Scientist: The target is a YadA-like family protein from Avibacterium: MKDTDVTNLGQVKSMISGSESRLNSKIDKTDRKLRAGVAGATAIASIPQATMPGRGLVGLGVASYGGQNAVAVGYSRISDNNKVIIKLNAGTNSQGDYSVGAGIGYQW

The starting minibinder is: SNEPLVVVLPAKGYSPEIIKAMVDATKKMLRIIKKLGIKVDDLTLETDLPEKDAEKIKKEFEEILNQ

Predicted starting complex, target first:
């Protein structure tokens, strides 16, 4: 057996295995980050809203999804005449990512 | 004009690490409210934390809003 024959086959197998390992690691990381993103969105969705005209409320939401966690904070206010609602939200998750959102509504 | 503000911080059933994250997140939102120019005249903290902890945290929140 020649060293070049064995080495060339072993080198190809090692390159394929190394590439698969790096791809699997990237897939796993992407999966965790996406699951954390869902947790972040769920936490923001769980934040209570102000219900009294002329008052502001700061509330919190907490959520889990797929082994990932998130905490979110939100500010909401209803105008004195009870017609305009504003919201501003921000959340962070266990993967260290952030989300922000804002909303405005009019009711009559 | 000035806005009455209620901060709701449920702590029961959460670990100290999550409670800290809740407090830190609240502080960040209060800094944003201040940066937006919203004047808060009256801050109420609704929380199930022990009274001593709640008073300390409310004071910290008020300090952020008052510059």
């Amino acid at each position: 057996m020649k060293d070049t024959d064995v080495t060339n086959l072993g080198q190809v197998k090692s390159m394929i295995s190394g590439s698969e390992s790096r791809l699997n690691s990237k897939i796993d990381k992407t999966d965790r980050k996406l699951r954390a993103g869902v947790a972040g969105a769920t936490a923001i969705a769980s934040i209570p809203q102000a219900t009294m005209p002329g008052r502001g409320l700061v509330g919190l939401g907490v959520a889990s999804y797929g082994g990932q966690n998130a905490v979110a904070v939100g500010y909401s206010r209803i105008s004195d005449n009870n017609k305009v609602i504003i919201k501003l939200n921000a959340g962070t998750n266990s993967q260290g990512d952030y989300s922000v959102g804002a909303g405005i509504g009019y009711q009559w | 004009s000035n806005e009455p503000l209620v901060v709701v911080l449920p702590a029961k059933g959460y670990s100290p690490e999550i409670i800290k994250a809740m407090v830190d997140a609240t502080k960040k939102m209060l800094r944003i409210i201040k940066k937006l120019g919203i004047k808060v005249d009256d801050l109420t903290l609704e929380t199930d934390l022990p009274e001593k902890d709640a008073e300390k945290i409310k004071k910290e929140f008020e300090e952020i809003l008052n510059q």

All structures and binding outcomes here are computed predictions, not measurements.

What happens with Leu5 to Glu and Leu9 to Arg in the binder?

Colleague: Leu5, on the binder's strand, rests against target Gly56, Leu57, Val58 and Tyr75, while Leu9, in a loop, meets target Leu60. The mutant is predicted to diminish binding sharply, and no reliable pose emerges. Charges probably suit these largely nonpolar sites poorly, though either substitution could be responsible.

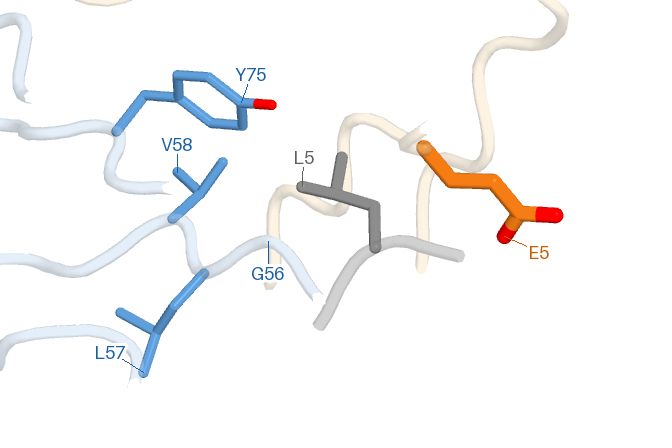
Leu5 to Glu beside target Gly56, Leu57, Val58 and Tyr75, with the old side chain gray, the new orange and the target blue. Here and below, any dashes link polar atoms that lie close in one sampled model; only those that persist from model to model count as bonds in the text.

Scientist: And binder Val8 to Pro with Met29 to Gly?

Colleague: Val8 hydrogen-bonds backbone to backbone with target Val58. Met29, on the helix, covers target Val58, Val73, Gly74, Tyr75 and Leu88. The modelled interaction gets much weaker, leaving the binder's placement uncertain. Proline lacks the backbone NH used in strand pairing and glycine has no side chain to pack, so both may contribute.

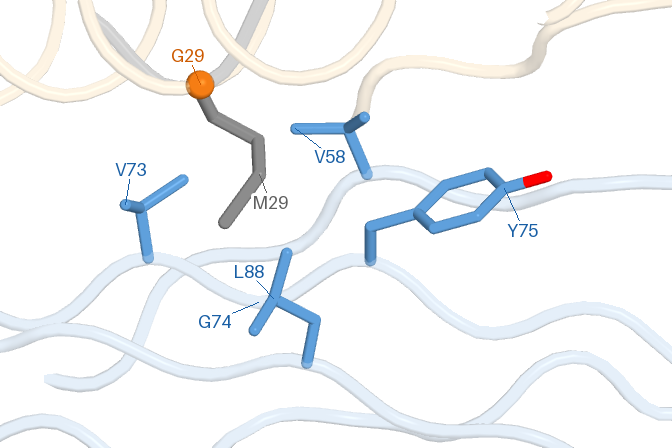
Met29 to Gly, overlaid on the parent's pose, near target Val58, Val73, Tyr75 and Leu88.

Scientist: What about Met22 to Leu alone?

Colleague: This helix methionine lies against target Leu60. The substitution is computed to be strongly unfavorable, with no dependable pose. Both residues are hydrophobic, so methionine's flexible, unbranched shape may be what fits.

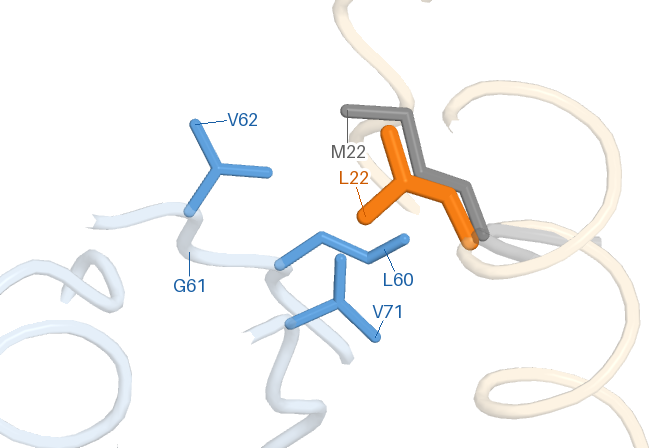
Met22 to Leu near target Leu60, Val62 and Val71.

Scientist: Suppose the binder takes Ala21 to Leu, Thr26 to Val and Ile38 to Trp.

Colleague: On the helix, Ala21 grazes target Val71, and Thr26 brushes target Val58, Leu60 and Val73. Loop residue Ile38 leans on target Tyr75. Predicted binding diminishes and the pose becomes uncertain. The added bulk might crowd the interface, but no single cause stands out.

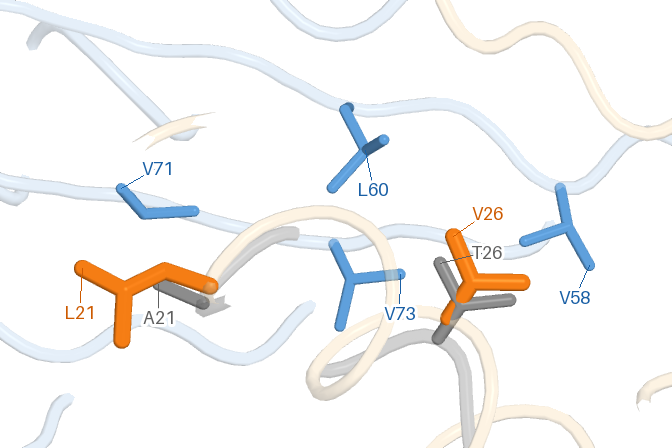
Thr26 to Val and Ala21 to Leu near target Val58, Leu60, Val71 and Val73.

Scientist: How do Val6 to Ile and Ile32 to Gly fare?

Colleague: Binder Val6 pairs its backbone with target Gly56 and Val58, while Ile32 only just reaches target Leu88. The modelled interaction weakens, without a settled pose. Glycine may destabilize the binder's helix, though its effect isn't isolated.

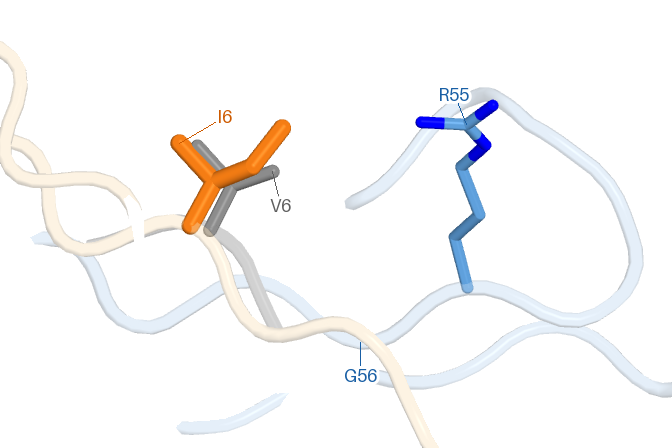
Val6 to Ile beside target Arg55 and Gly56.

Scientist: What of Glu3 to Arg with Ala21 to Lys?

Colleague: Binder Glu3, in a loop, forms a salt bridge with target Arg77 and hydrogen-bonds to target Tyr75 and the Gly56 backbone. Ala21 skims target Val71. The pair is predicted to boost binding, and this mutant becomes the parent. Neither new residue holds a steady target contact, so the contacts don't explain the gain. The salt bridge appears dispensable.

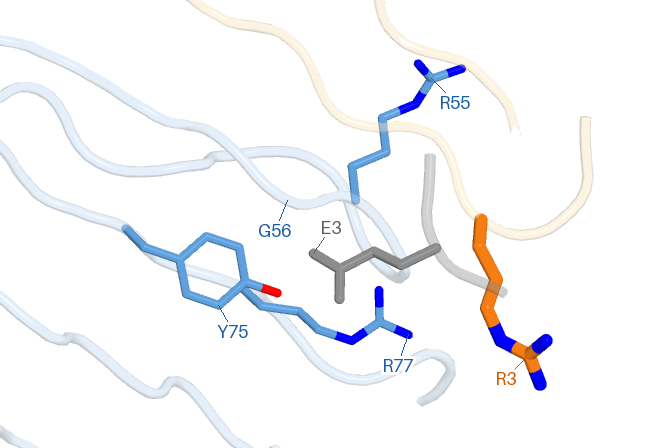
Glu3 to Arg near target Gly56, Tyr75 and Arg77.

Scientist: Does Val7 to Ile matter?

Colleague: Val7, on the binder's strand, sits against target Val58. Predicted binding is essentially unchanged, so the parent stays. Isoleucine keeps that contact, presumably because it is a similar beta-branched hydrophobe.

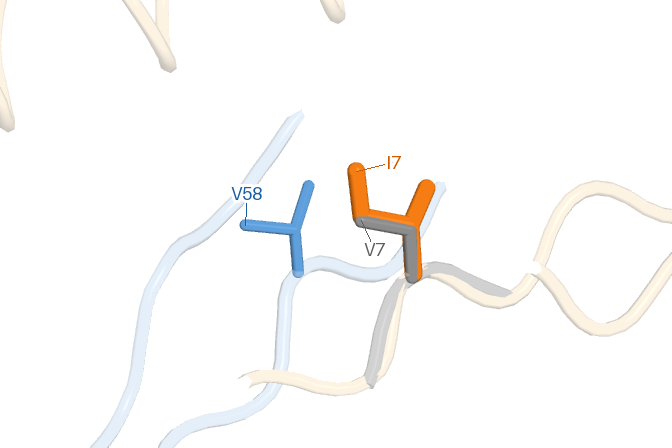
Val7 to Ile beside target Val58.

Scientist: And Val7 to Trp with Tyr14 to Ile?

Colleague: Val7 meets target Val58, and binder Tyr14 reaches from a loop to target Val62. This is computed to be very unfavorable, and the binder finds no convincing position. Tryptophan may be too large, or isoleucine too short to replace tyrosine.

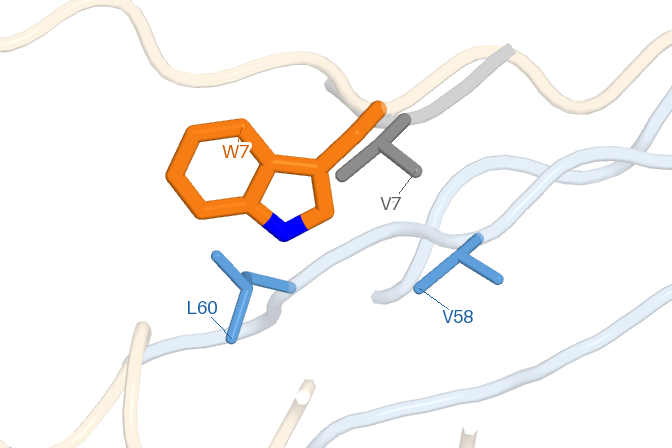
Val7 to Trp, overlaid on the parent's pose, near target Val58 and Leu60.

Scientist: Take Leu5 to Tyr, Val7 to Glu and Ile32 to Met.

Colleague: Binder Leu5 nestles between target Val58 and Tyr75, Val7 shares Val58, and Ile32 grazes target Leu88. Modelled binding falls steeply, with no trustworthy pose. A bulky ring and a charge could both disturb the strand's nonpolar face.

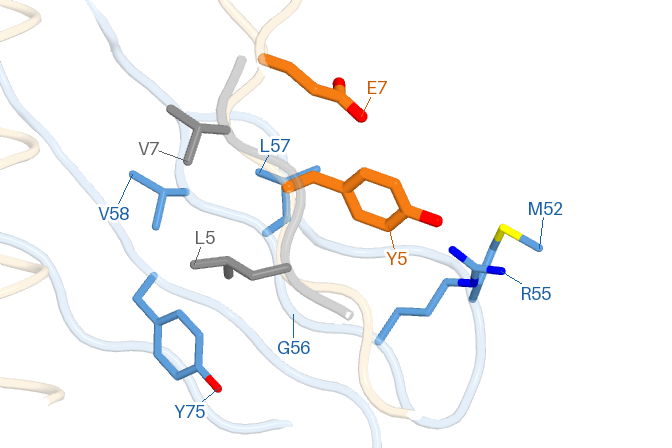
Leu5 to Tyr and Val7 to Glu, overlaid on the parent's pose, near target Gly56, Leu57, Val58 and Tyr75.

Scientist: What does Leu5 to Gln do by itself?

Colleague: That leucine touches target Gly56, Leu57, Val58 and Tyr75. The modelled interaction gets far weaker and loses its defined pose. Glutamine is similar in size but polar, suggesting that leucine's hydrophobic fit is important.

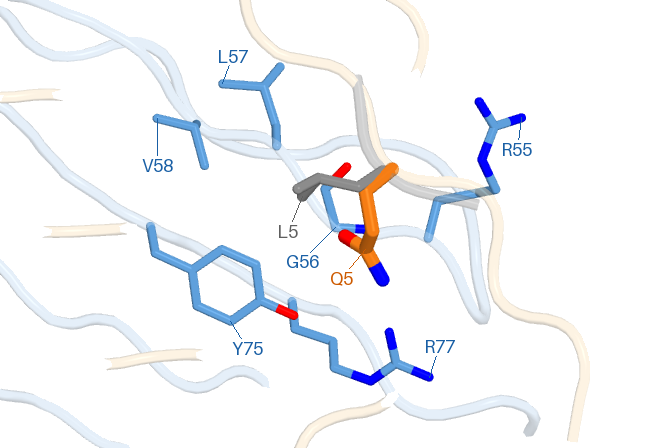
Leu5 to Gln among target Gly56, Leu57, Val58 and Tyr75.

Scientist: How about Leu9 to Val, Met29 to Leu and Leu36 to Phe?

Colleague: Binder Leu9 contacts target Leu60, Met29 spans the patch around target Val73 and Tyr75, and Leu36 brushes target Leu88. Together they are predicted to diminish binding greatly, leaving the pose unresolved. All remain hydrophobic, which points to shape, though not to a particular position.

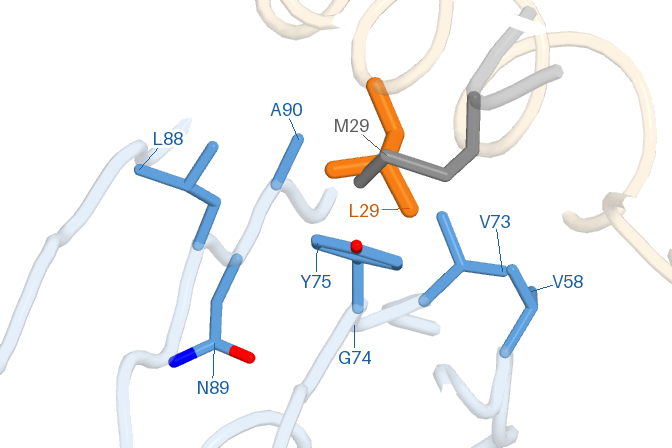
Met29 to Leu near target Val58, Val73, Tyr75 and Leu88.

Scientist: And Val8 to Gln?

Colleague: Binder Val8 touches target Leu57 and pairs with the backbone of target Val58. The substitution is computed to be favorable and is carried forward. Gln8 keeps both interactions, and binder Val6 now rests on target Arg55. Unlike proline, glutamine preserves the backbone NH, which may explain its acceptance, though the reason for the gain is less clear.

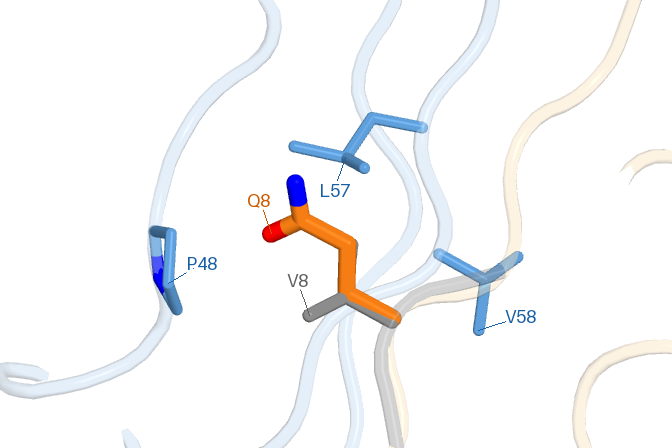
Val8 to Gln near target Pro48, Leu57 and Val58.

Scientist: What comes of Arg3 to Phe with Pro4 to Gln?

Colleague: Binder Arg3 now lies near the like-charged target Arg77. Pro4 touches target Arg55 and hydrogen-bonds to the Gly56 backbone. Predicted binding drops heavily, and no clear pose survives. Losing proline's rigidity may loosen the start of the strand, but phenylalanine could also be at fault.

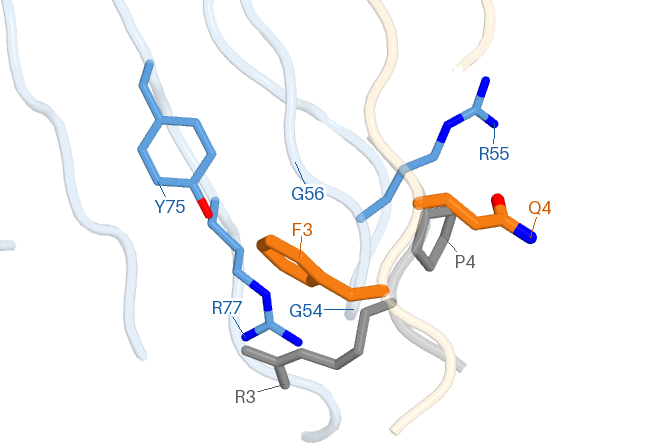
Pro4 to Gln and Arg3 to Phe, overlaid on the parent's pose, near target Arg55, Gly56 and Arg77.

Scientist: What about Leu5 to Lys?

Colleague: Leu5 still occupies its site by target Val58 and Tyr75. Lysine is computed to be highly unfavorable, with the binder's position in doubt. Its long carbon chain apparently cannot stand in for leucine's compact, uncharged shape.

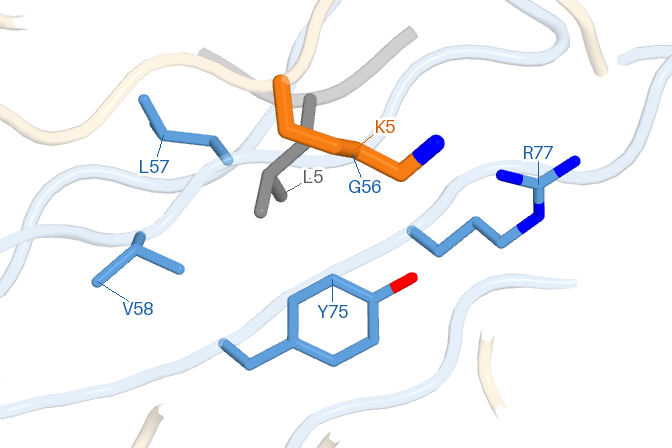
Leu5 to Lys near target Val58, Tyr75 and Arg77.

Scientist: Consider Val6 to His, Asp24 to Asn and Ala25 to Met.

Colleague: Binder Val6 touches target Arg55 and Leu57 alongside its backbone pairing. On the helix, Asp24 has no lasting contact and Ala25 meets target Val73. The modelled interaction gets stronger, making this the parent. Met25 extends across target Val71, Ala72, Val73, Gly91 and Thr92, and binder Lys21 now reaches Val71 and Thr92. His6 keeps the pairing and Leu57, while Asn24 stays clear of the target. The wider helix packing plausibly helps, but the three aren't separated.

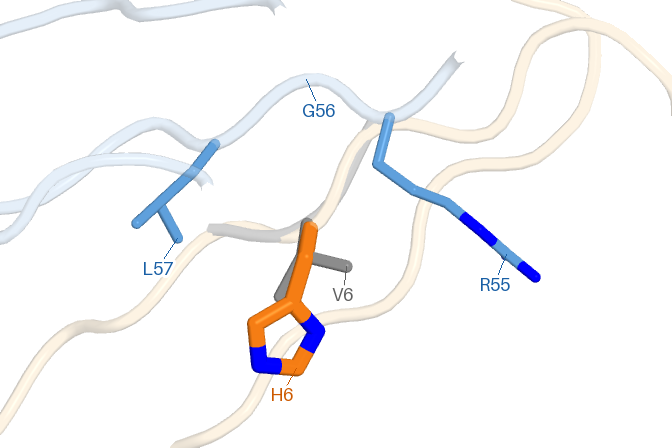
Val6 to His beside target Arg55, Gly56 and Leu57.

Scientist: And Leu5 to Trp, Tyr14 to Glu and Lys21 to Ile?

Colleague: Binder Leu5 lies by target Val58 and Tyr75, Tyr14 on target Val62, and Lys21 on target Val71 and Thr92. The mutant is predicted to diminish binding severely and has no credible pose. Tryptophan may overfill leucine's site, although the other substitutions also alter contacting residues.

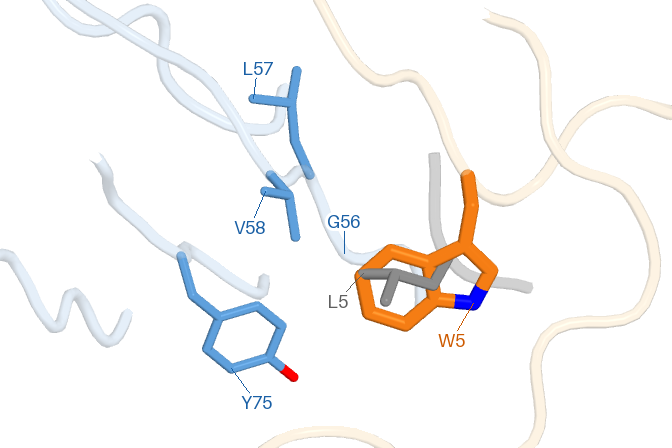
Leu5 to Trp among target Gly56, Leu57, Val58 and Tyr75.

Scientist: How do Val7 to Pro, Gln8 to Met and Lys21 to Gln behave?

Colleague: Binder Val7 and Gln8 run along target Leu57 and Val58, while Lys21 meets target Val71 and Thr92. The computed interaction is much weaker, its geometry uncertain. Proline distorting the strand is a likely, though unisolated, cause.

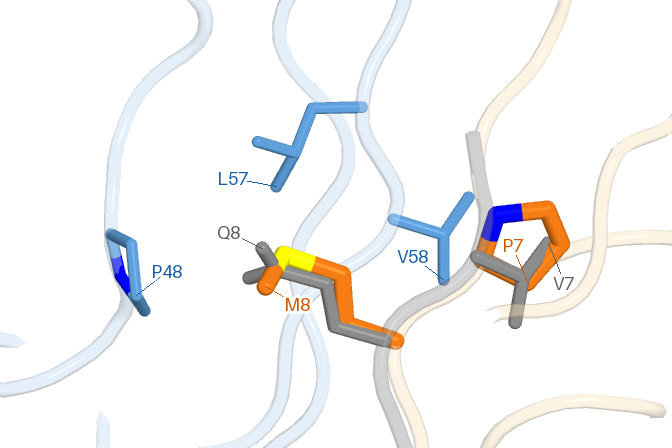
Gln8 to Met and Val7 to Pro near target Pro48, Leu57 and Val58.

Scientist: What about Gln8 to Leu, Leu9 to Phe and Met29 to Ala?

Colleague: Binder Gln8 lies along target Leu57 and Val58, Leu9 touches target Leu60, and Met29 covers target Val73, Gly74, Tyr75 and Leu88. The combination is computed to be strongly unfavorable. Leu8 keeps the backbone pairing but trades Leu57 for target Pro48, Phe9 retains Leu60, and Ala29 reaches only Val73. That lost helix packing may account for much of the decline.

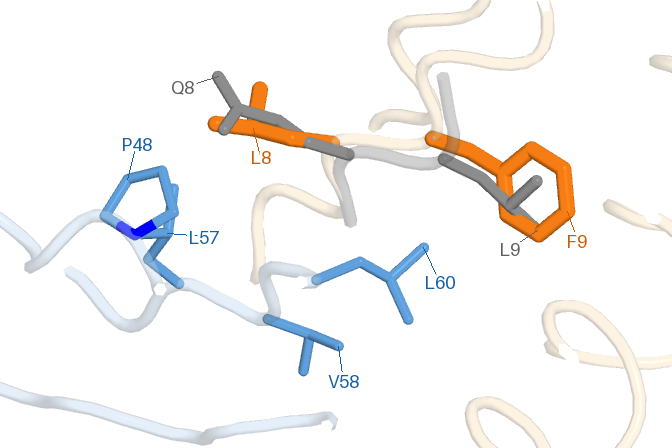
Gln8 to Leu and Leu9 to Phe near target Pro48, Leu57, Val58 and Leu60.

Scientist: And His6 to Trp with Met22 to Phe?

Colleague: Binder His6 pairs with target Gly56 and Val58, and Met22 sits on target Leu60. Modelled binding gets far weaker. Trp6 pairs with target Val58 and Leu60 instead, Phe22 moves to target Val62, Ala63 and Ser64, and binder Leu9, Tyr14 and Lys21 lose their holds on Leu60, Val62 and Val71. The binder seems to slide out of register, perhaps to accommodate the larger rings.

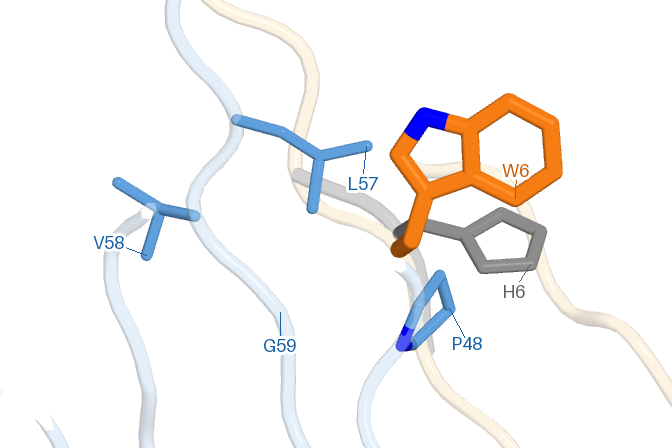
His6 to Trp, with the parent overlaid on the new pose, near target Leu57, Val58 and Gly59.

Scientist: Which design comes out best?

Colleague: The parent carrying Arg3, His6, Gln8, Lys21, Asn24 and Met25. It is predicted to bind far better than the start, with a confidently modelled interface. Its sequence is: SNRPLHVQLPAKGYSPEIIKKMVNMTKKMLRIIKKLGIKVDDLTLETDLPEKDAEKIKKEFEEILNQ

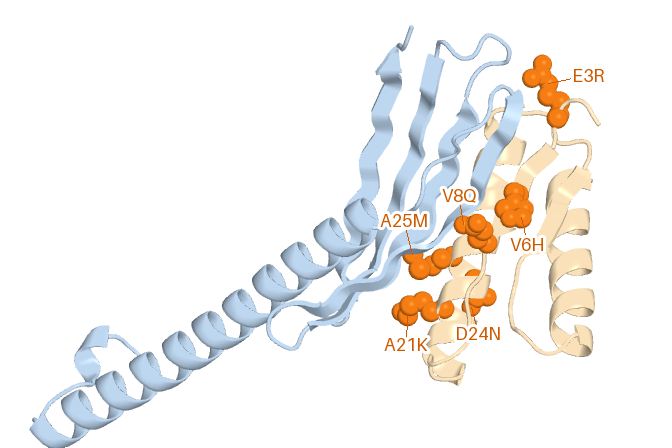
The final complex, target pale blue and binder pale orange, with side chains that differ from the start as orange spheres.

Scientist: So what does this target want from a binder?

Colleague: The predictions favor a strand whose positions 4, 6 and 8 pair with the backbone of target Gly56 and Val58, and a helix covering the neighboring nonpolar surface. The strand does best with leucine at 5 and valine or isoleucine at 7, while 6 and 8 accept polar histidine and glutamine. On the helix, the favored design has flexible methionines at 22, 25 and 29, spanning target Leu60, Val71, Val73 and Tyr75. Binder Leu9, Tyr14, Lys21, Ile33 and Ile38 complete the packing, and a salt bridge to target Arg77 appears unnecessary.

The clearest things to avoid are polar or charged residues at 5 and leucine at 22. Combined substitutions also argue, less directly, against proline at 7 or 8, large rings at 5, 6, 7 or 22, and shortening Met29.